A helical minibinder against the ribosomal silencing factor RsfS

A tryptophan near the end of the chain was the most distinctive residue of the site on RsfS, a bacterial ribosomal silencing factor. It lay in a helical stretch, accompanied by strands bearing aromatic and acidic side chains and by a partly hydrophobic loop. All structures, and all judgments of whether binding rose, fell or held, were computed rather than measured.

The target sequence was: MTQPILKKELQTDLVRLLADHKAKNITVLNVSQLTDITDHLIICTGNSNRHVKTLAQYLITAAKAKNMTIYGLEGEKEGEWILIDLVDVVVHIMLPQEREFYNLEKLWGTVNKT

The starting binder, of 76 residues in four helices, was: PSKFERLFEKALREGSLKSLLPAVPVLIARMFRKYGLPYDREFTRKFFERALEAIESGDIEEVKRLFYFLIDRVFN

The predicted pose of the binder on its target:
């Protein structure tokens, strides 16, 4: 059965990219009914500062290739927690200890997913 | 008012404030960008800690102070 994937193509593409580059614990949250700041949050874990930075660079390169607006890019120099704001999607790439501290997916565990 | 402000006020009435916490780091990043300031991770971490603690302790006045601070700067 073919589903219309154009409505979710961006976050699906980004999840595939992250998985292809060995990001761990990739979680996608549809927050469009909870806030008007973005439509989806993608949260994932890198195993080292270098891995976190590399994952972010792959996402940035893919976003530029698609002519997407990169509204914000924070934390890239340290690689402990990188926030990539693509307007309709926000991606959090975190070391394990940063992910545990913020526990974003547990806090949103009852949020509707689309 | 923004959709986020309306959702915040609904969450206040219903006691579902934790569902809004994942938005806090994003709102803060957008606030810094809006005001032309370099992003401050320590501010973001401390703000998130205060919001979570206020929610868990039931300190509704602190929750209002923190969330309306962000709402005012990001959406107004």
């Amino acid at each position: 059965m073919t589903q219309p994937i154009l409505k979710k193509e961006l976050q699906t593409d980004l999840v595939r990219l992250l998985a292809d580059h060995k990001a761990k614990n990739i979680t996608v949250l549809n927050v469009s009914q909870l806030t008007d700041i973005t439509d989806h949050l993608i949260i994932c874990t890198g195993n080292s500062n270098r891995h976190v930075k590399t994952l972010a660079q792959y996402l940035i390169t893919a976003a530029k290739a698609k002519n997407m607006t990169i509204y914000g890019l924070e934390g890239e120099k340290e690689g402990e927690w990188i926030l990539i704001d693509l307007v309709d999607v926000v991606v959090h790439i975190m070391l394990p200890q940063e992910r545990e501290f913020y526990n974003l997916e547990k806090l949103w565990g009852t949020v509707n997913k689309t | 008012p923004s959709k986020f402000e309306r959702l915040f006020e609904k969450a206040l009435r219903e006691g579902s404030l934790k569902s809004l916490l994942p938005a806090v780091p994003v709102l803060i990043a957008r606030m810094f960008r809006k005001y032309g300031l370099p992003y401050d991770r320590e501010f973001t971490r401390k703000f998130f800690e205060r919001a979570l603690e206020a929610i868990e302790s039931g300190d509704i006045e602190e929750v209002k102070r923190l969330f309306y601070f962000l709402i005012d700067r990001v959406f107004n």

Each design was made from and compared with the best one so far, called the template. Substitutions always refer to the binder.

The first design was p.Arg33Phe + p.Val63Thr. Arg33, in helix 2, had lain against target Tyr71 and hydrogen-bonded to its backbone; Val63, in helix 4, had no steady target contact. Against the target, the pair made for a worse predicted binder. No reliable pose emerged. Phenylalanine cannot donate a side-chain hydrogen bond, although Thr63 may also have mattered.

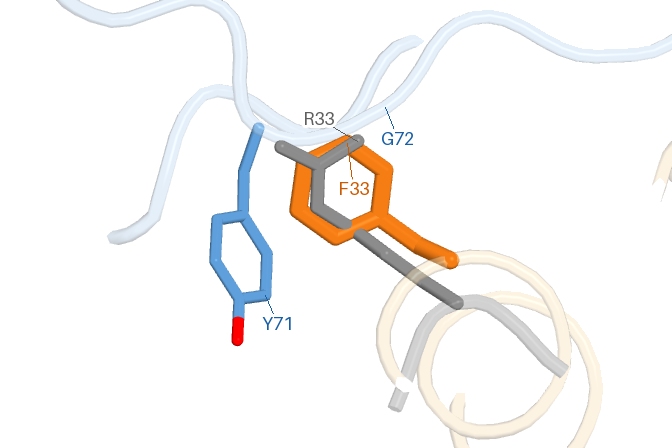
The p.Arg33Phe substitution by target Tyr71 and Gly72, with the old side chain gray, the new one orange and target residues blue. These views use one predicted model apiece and draw its polar contacts as dashes; the discussion ignores those that don't recur across predictions.

In p.Phe4Gly + p.Leu7Trp, both in helix 1, Phe4 had rested on target Thr35, and Leu7 on target Gln33 and Leu34. Applied to the template, the pair was about neutral for predicted binding. Gly4 made no lasting contact, while Trp7 covered target Thr35 and Ile37, perhaps compensating for the lost ring.

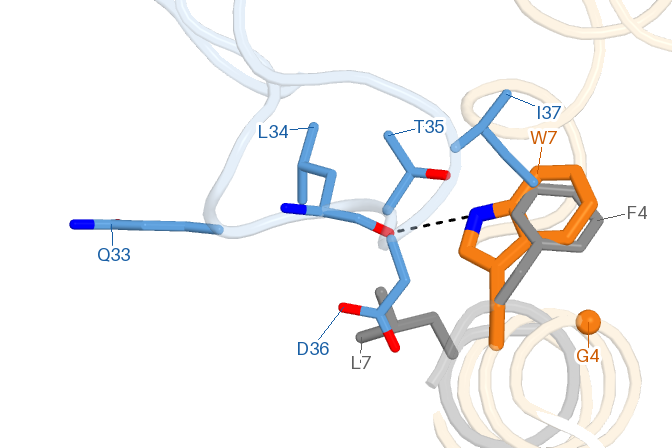
The p.Leu7Trp and p.Phe4Gly substitutions beside target Gln33 through Ile37.

In p.Lys3Asn + p.Ser19Tyr, Lys3 of helix 1 had hydrogen-bonded to target Ser32 and Asp36, while Ser19 of helix 2 had grazed target Leu34 and Leu107. The pair was notable for hardly moving predicted binding. Asn3 lost the hydrogen bonds but still touched Asp36, and Tyr19 lay against target Leu34 and Trp108, so loss and gain may have cancelled.

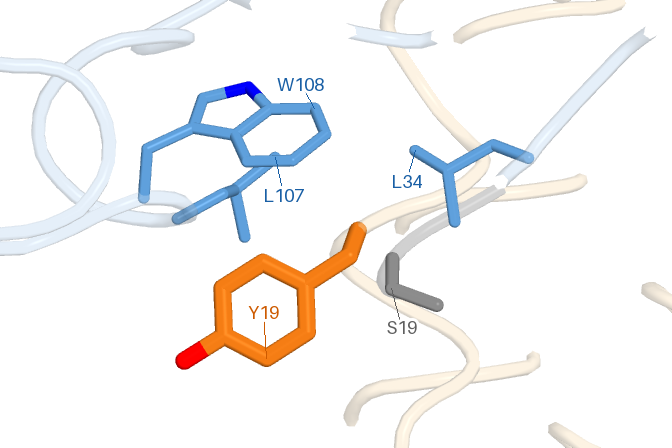
The p.Ser19Tyr substitution with target Leu34, Leu107 and Trp108.

In p.Ser16Leu + p.Arg41Lys, Ser16 of helix 2 had held no steady contact, while Arg41 of helix 3 had rested on target Trp81 and formed salt bridges with target Glu80 and Glu98. The pair made for a far better predicted binder and became the template. The pose shifted: Leu16 lay against target Lys106 and Leu107, and Lys41 bonded to target Glu74 and the backbone of Leu73. Binder Leu7 now met target Leu107 and Trp108. New hydrophobic burial and a relocated charge pair could both have contributed.

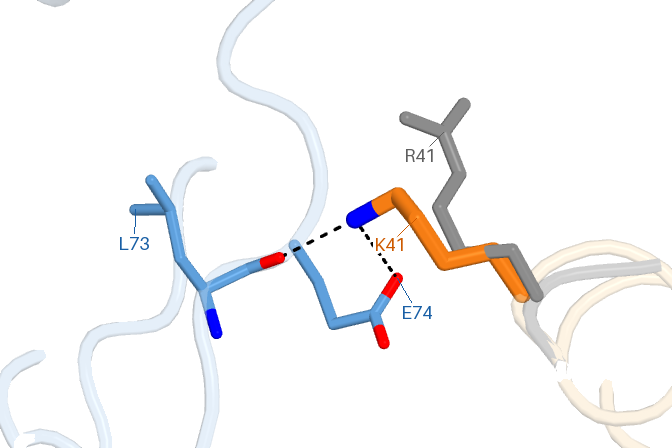
The p.Arg41Lys substitution by target Leu73 and Glu74, with the old binder laid onto the new pose.

In p.Phe4Ala + p.Pro22Met, Phe4 had touched target Ile37 and bonded through its backbone to Asp36; Pro22, in helix 2, had nestled against target Trp81, Tyr102 and Leu104. Applied to the template, the pair strongly disfavored modelled binding. The binder docked differently, with Ala4 disengaged and Met22 against target Leu29, Leu41, Leu107 and Trp108. The aromatic niche may have suited compact proline better than a long chain.

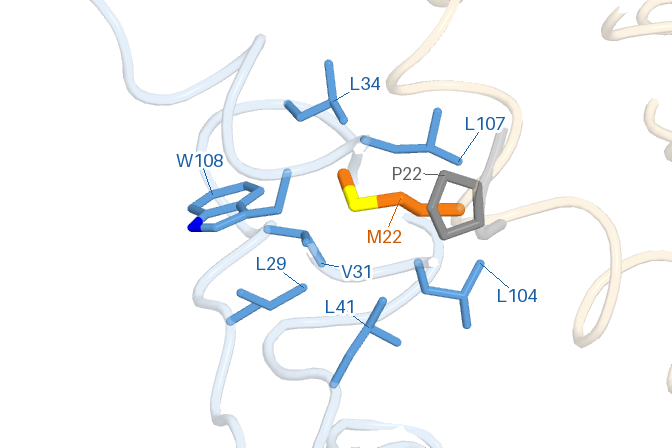
The p.Pro22Met substitution among target Leu29, Leu41, Leu107 and Trp108, with the old binder laid onto the new pose.

In p.Ser2Glu + p.Leu16Asn, Ser2 at the binder's tip had brushed target Asp36, and Leu16 had covered target Lys106 and Leu107. The pair deserved attention because it greatly impaired predicted binding. The pose was different, and neither new residue held a contact. Polar asparagine was probably a poor partner for that nonpolar surface, and Asp36 may have repelled Glu2.

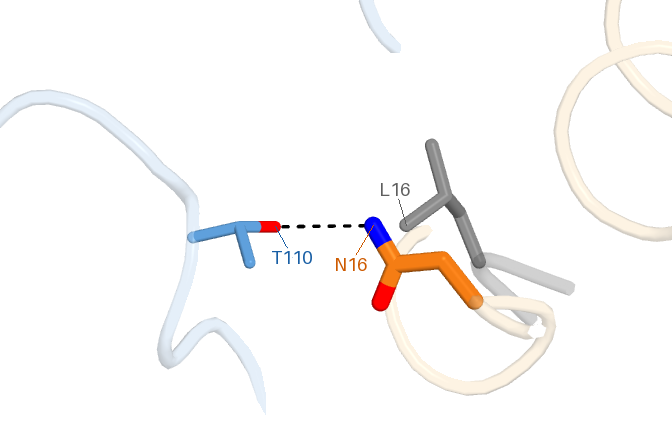
The p.Leu16Asn substitution near target Thr110, with the old binder laid onto the new pose.

In p.Tyr35His + p.Lys41Arg, Tyr35 of helix 2 had made no steady target contact, while Lys41 had bonded to target Leu73 and Glu74. The pair made for a far worse predicted binder, which could not be placed with confidence. Arginine's broader head may have fitted the shifted pose poorly, or His35 may have disturbed the binder's fold.

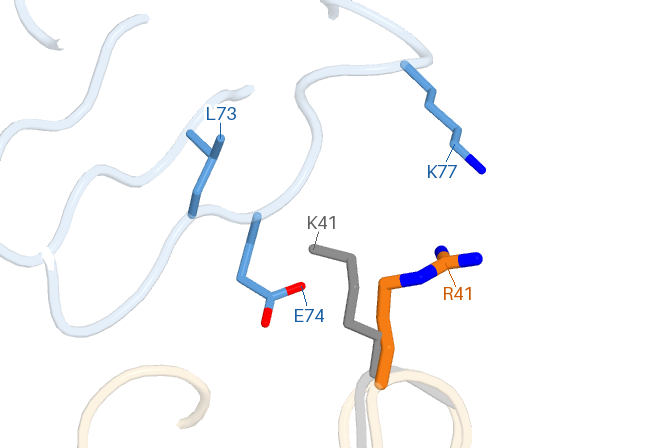
The p.Lys41Arg substitution by target Leu73, Glu74 and Lys77, with the variant laid onto the template's pose.

In p.Leu7Val + p.Lys18Glu, Leu7 had touched target Leu107 and Trp108, and Lys18 of helix 2 had lain on target Phe101. Applied to the template, the pair heavily disfavored predicted binding. In a shifted pose, Val7 met only target Leu34 and Glu18 skimmed Leu107. Valine may have lacked the reach, and glutamate is less suited than lysine to an aromatic face.

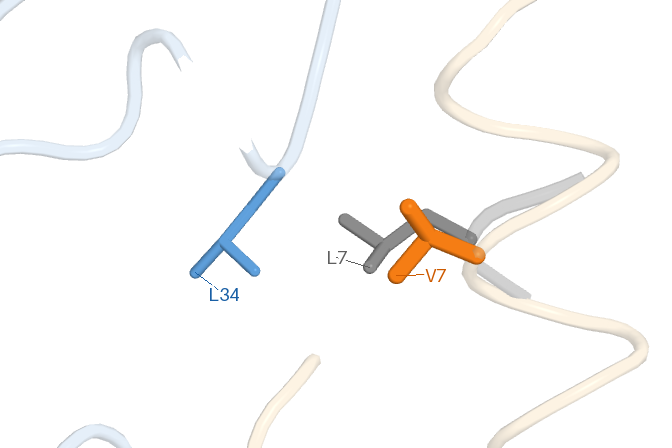
The p.Leu7Val substitution by target Leu34, with the old binder laid onto the new pose.

In p.Pro22Lys + p.Arg30Lys, Pro22 had filled the niche by target Trp81, Tyr102 and Leu104. Arg30, in helix 2, had paired with target Asp85 and hydrogen-bonded to the backbone of Ile37. The design was instructive because it sharply impaired computed binding. No trustworthy pose was found. Lys22 would bring charge into a nonpolar niche, and Lys30 could probably not bridge partners as arginine did.

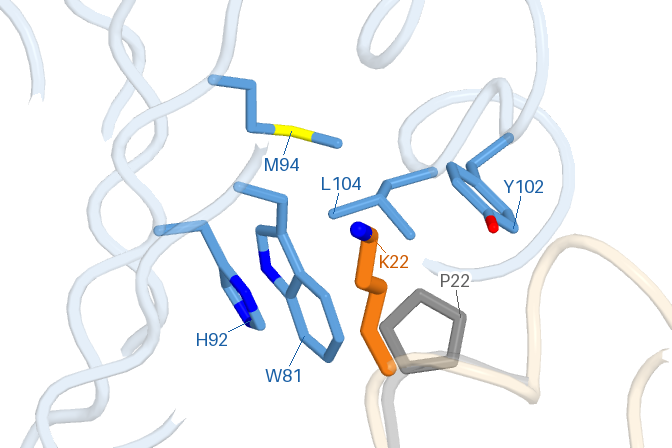
The p.Pro22Lys substitution among target Trp81, His92, Met94, Tyr102 and Leu104.

In p.Ser2His + p.Ala23Phe, Ser2 had brushed target Asp36, and Ala23 of helix 2 had sat against target Trp108. The pair made for a far worse predicted binder. His2 remained marginal, while Phe23 reached target Val31, Thr35, Ile37, Leu41 and Trp108. However, the pose shifted and binder Leu7 left target Leu107 and Trp108, suggesting that the ring wedged the interface out of register.

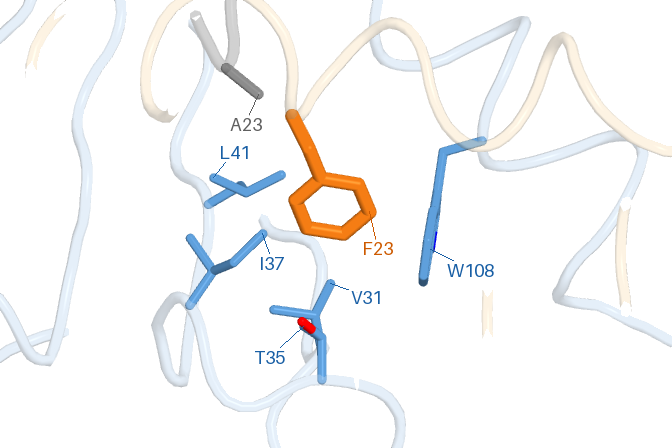
The p.Ala23Phe substitution among target Val31, Thr35, Ile37, Leu41 and Trp108.

In p.Leu7Met + p.Leu20Val, both leucines, from helices 1 and 2, had pressed on target Leu107 and Trp108. Applied to the template, the pair strongly disfavored predicted binding. The binder moved, Met7 met only target Leu34, and Val20 lost touch. Both replacements were hydrophobic, so shape probably mattered here as well as polarity.

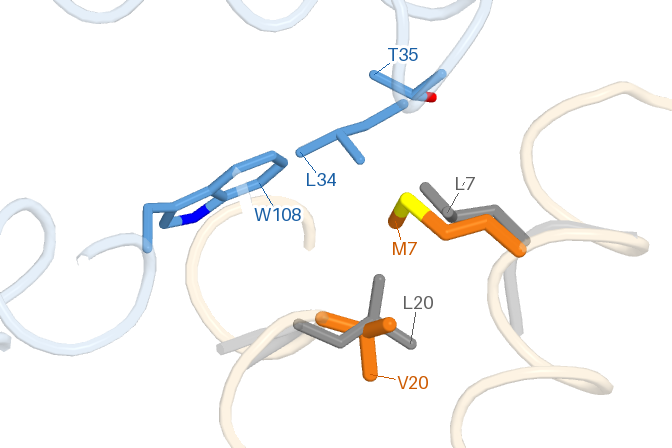
The p.Leu7Met and p.Leu20Val substitutions near target Leu34, Thr35 and Trp108, with the old binder laid onto the new pose.

In p.Arg33Lys + p.Val63Ile, Arg33 had lain on target Tyr71, and Val63 had no steady partner on the target. The pair merited a look because it greatly impaired modelled binding. Lys33 still touched Tyr71 and bonded to its backbone, and Ile63 stayed uninvolved, but the pose shifted and helix 1 lost contacts. The contacts at the substituted positions did not explain the decline.

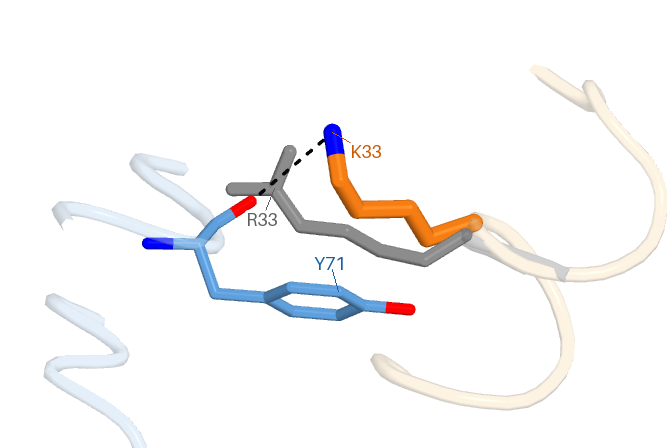
The p.Arg33Lys substitution by target Tyr71, with the old binder laid onto the new pose.

In p.Leu7His + p.Arg33Asp, Leu7 had rested on target Leu107 and Trp108, and Arg33 on target Tyr71. The pair made for a far worse predicted binder, with no dependable pose. Histidine was probably too polar for the hydrophobic patch, and aspartate too short to lie along the tyrosine ring.

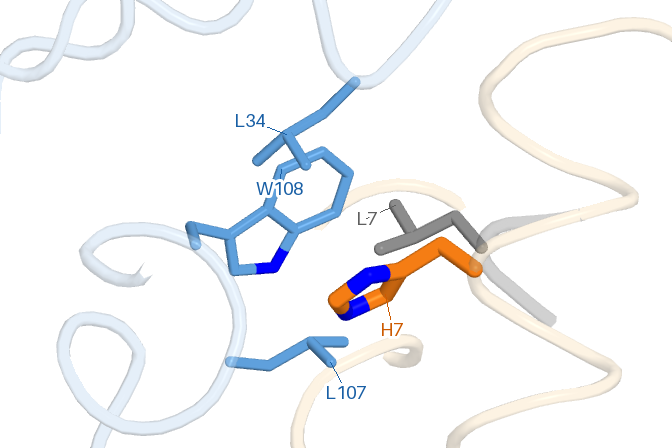
The p.Leu7His substitution by target Leu34, Leu107 and Trp108, with the variant laid onto the template's pose.

In p.Lys10Met + p.Ser57Lys, Lys10 of helix 1 had grazed target Leu107 and Thr110, while Ser57 of helix 3 had made no steady contact. Applied to the template, the pair favored predicted binding and was carried forward. Met10 settled on Leu107, plausibly enlarging the hydrophobic cluster. Lys57 did not engage the target, though an indirect contribution remained possible.

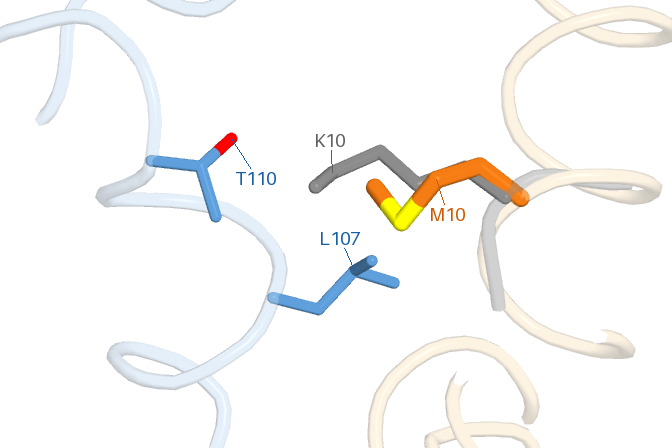
The p.Lys10Met substitution by target Leu107 and Thr110.

In p.Leu7Glu + p.Phe75Tyr, Leu7 had touched target Leu34, Leu107 and Trp108, and Phe75 of helix 4 had covered target Asp36 and Ile37. The pair was of interest because it severely impaired predicted binding. In a shifted pose, Glu7 lay by target Leu34 and Thr35, and Tyr75 hydrogen-bonded to Asp36. That bond probably could not repay the cost of putting a charge into the hydrophobic cluster.

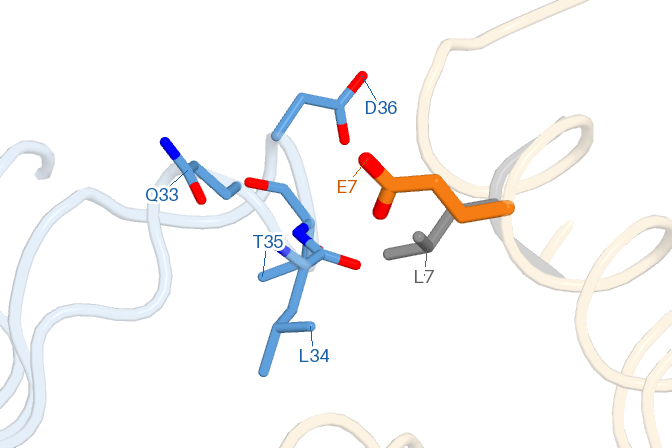
The p.Leu7Glu substitution beside target Gln33 through Asp36, with the old binder laid onto the new pose.

In p.Met10Lys + p.Leu16Glu, Met10 had rested on target Leu107, and Leu16 on target Lys106 and Leu107. The pair made for a far worse predicted binder. The pose shifted and neither new residue kept a contact; Glu16 formed no salt bridge with Lys106. Since an earlier template had tolerated Lys10, the loss of Leu16 was the likelier main cause.

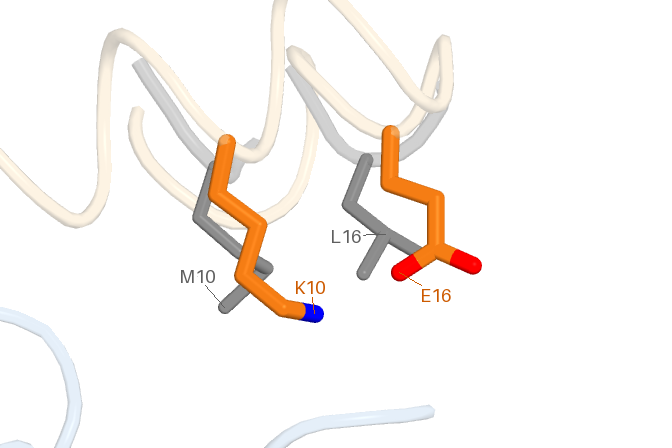
The p.Leu16Glu and p.Met10Lys substitutions, with the old binder laid onto the new pose and no target residue near enough to draw.

In p.Arg30Asp + p.Leu52Gln, Arg30 had paired with target Asp85, touched Tyr71 and bonded to the backbones of Ile37 and Val87. Leu52, in helix 3, had lain on target Phe101. Applied to the template, the pair disfavored computed binding. Asp30 sat close to Asp85, presumably replacing attraction with repulsion, and Gln52 only skimmed target Phe101 and Tyr102.

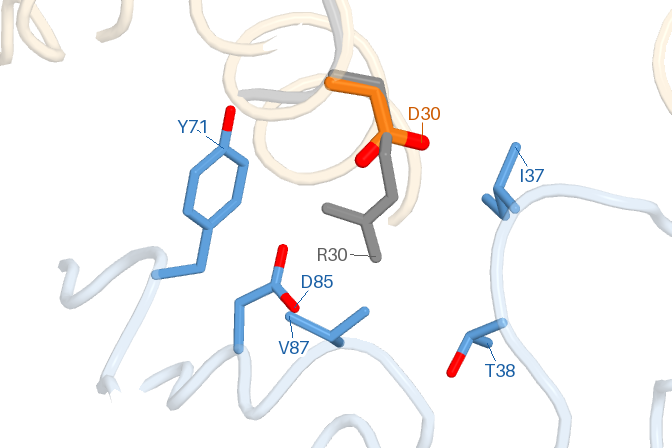
The p.Arg30Asp substitution among target Ile37, Thr38, Tyr71, Asp85 and Val87.

In p.Ser19Tyr + p.Tyr39Lys, Ser19 had touched target Leu107 and hydrogen-bonded with Tyr102, Asn103 and Trp108, while Tyr39, in a binder loop, had bonded to target Glu74. The pair was worth examining because it greatly impaired predicted binding. No convincing pose remained. Tyr19 had been tolerated in the starting pose, but the shifted interface probably left no room for it; losing Tyr39 may have added to the cost.

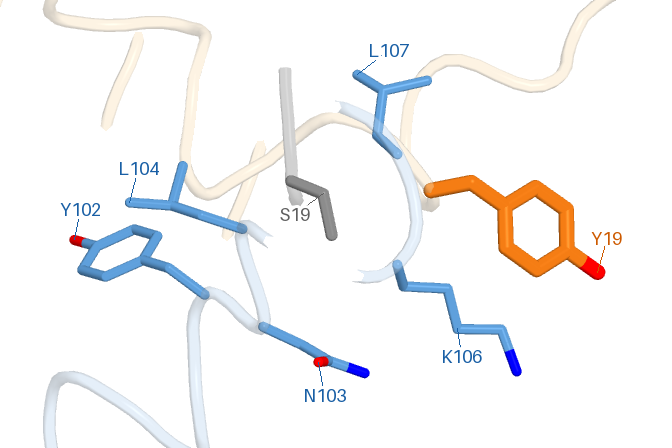
The p.Ser19Tyr substitution by target Tyr102, Asn103, Leu104, Lys106 and Leu107, with the variant laid onto the template's pose.

In p.Ser2Tyr + p.Lys3Thr, Ser2 had brushed target Asp36, while Lys3 had lain on target Thr35 and bonded to Ser32 and Asp36. The pair made for a worse predicted binder. Tyr2 found no steady partner and Thr3 only grazed target Leu34, Thr35 and Asp36, which probably loosened the end of helix 1.

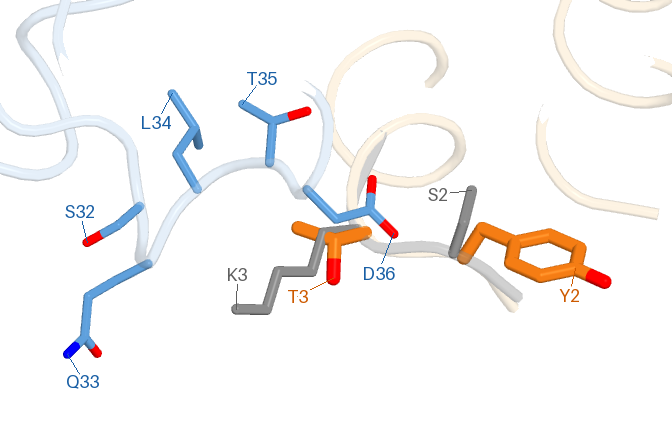
The p.Lys3Thr and p.Ser2Tyr substitutions beside target Ser32 through Asp36.

The best design overall carried p.Lys10Met + p.Ser16Leu + p.Arg41Lys + p.Ser57Lys. It had a confidently modelled interface and was predicted to bind far better than the start.

Its sequence was: PSKFERLFEMALREGLLKSLLPAVPVLIARMFRKYGLPYDKEFTRKFFERALEAIEKGDIEEVKRLFYFLIDRVFN

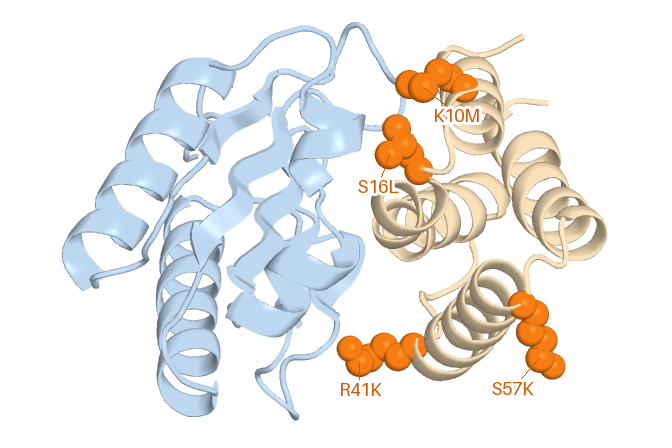
The final complex, with the target pale blue, the binder pale orange and the side chains that differ from the start as orange spheres.

Because substitutions came in pairs, the preferences at single positions remained inferences. The predictions favored, above all, a close hydrophobic fit around target Leu107 and Trp108, supplied by leucines at binder positions 7, 16 and 20 and methionine at 10. They favored small residues in between: Ser19 for hydrogen bonds to the target backbone, Ala23 against target Trp108, and Pro22 against target Trp81, Tyr102 and Leu104.

Around that core, the predictions favored binder Arg30 opposite target Asp85, Arg33 along target Tyr71, and Tyr39 and Lys41 by target Glu74. Binder Lys3, Phe4 and Phe75 held the target loop from Ser32 to Ile37, and Lys18 and Leu52 covered target Phe101. They disfavored polar or reshaped side chains in the leucine cluster, bulk at binder positions 19, 22 and 23 in this pose, and an acid facing target Asp85. Even exchanges between lysine and arginine could not be assumed to preserve predicted binding.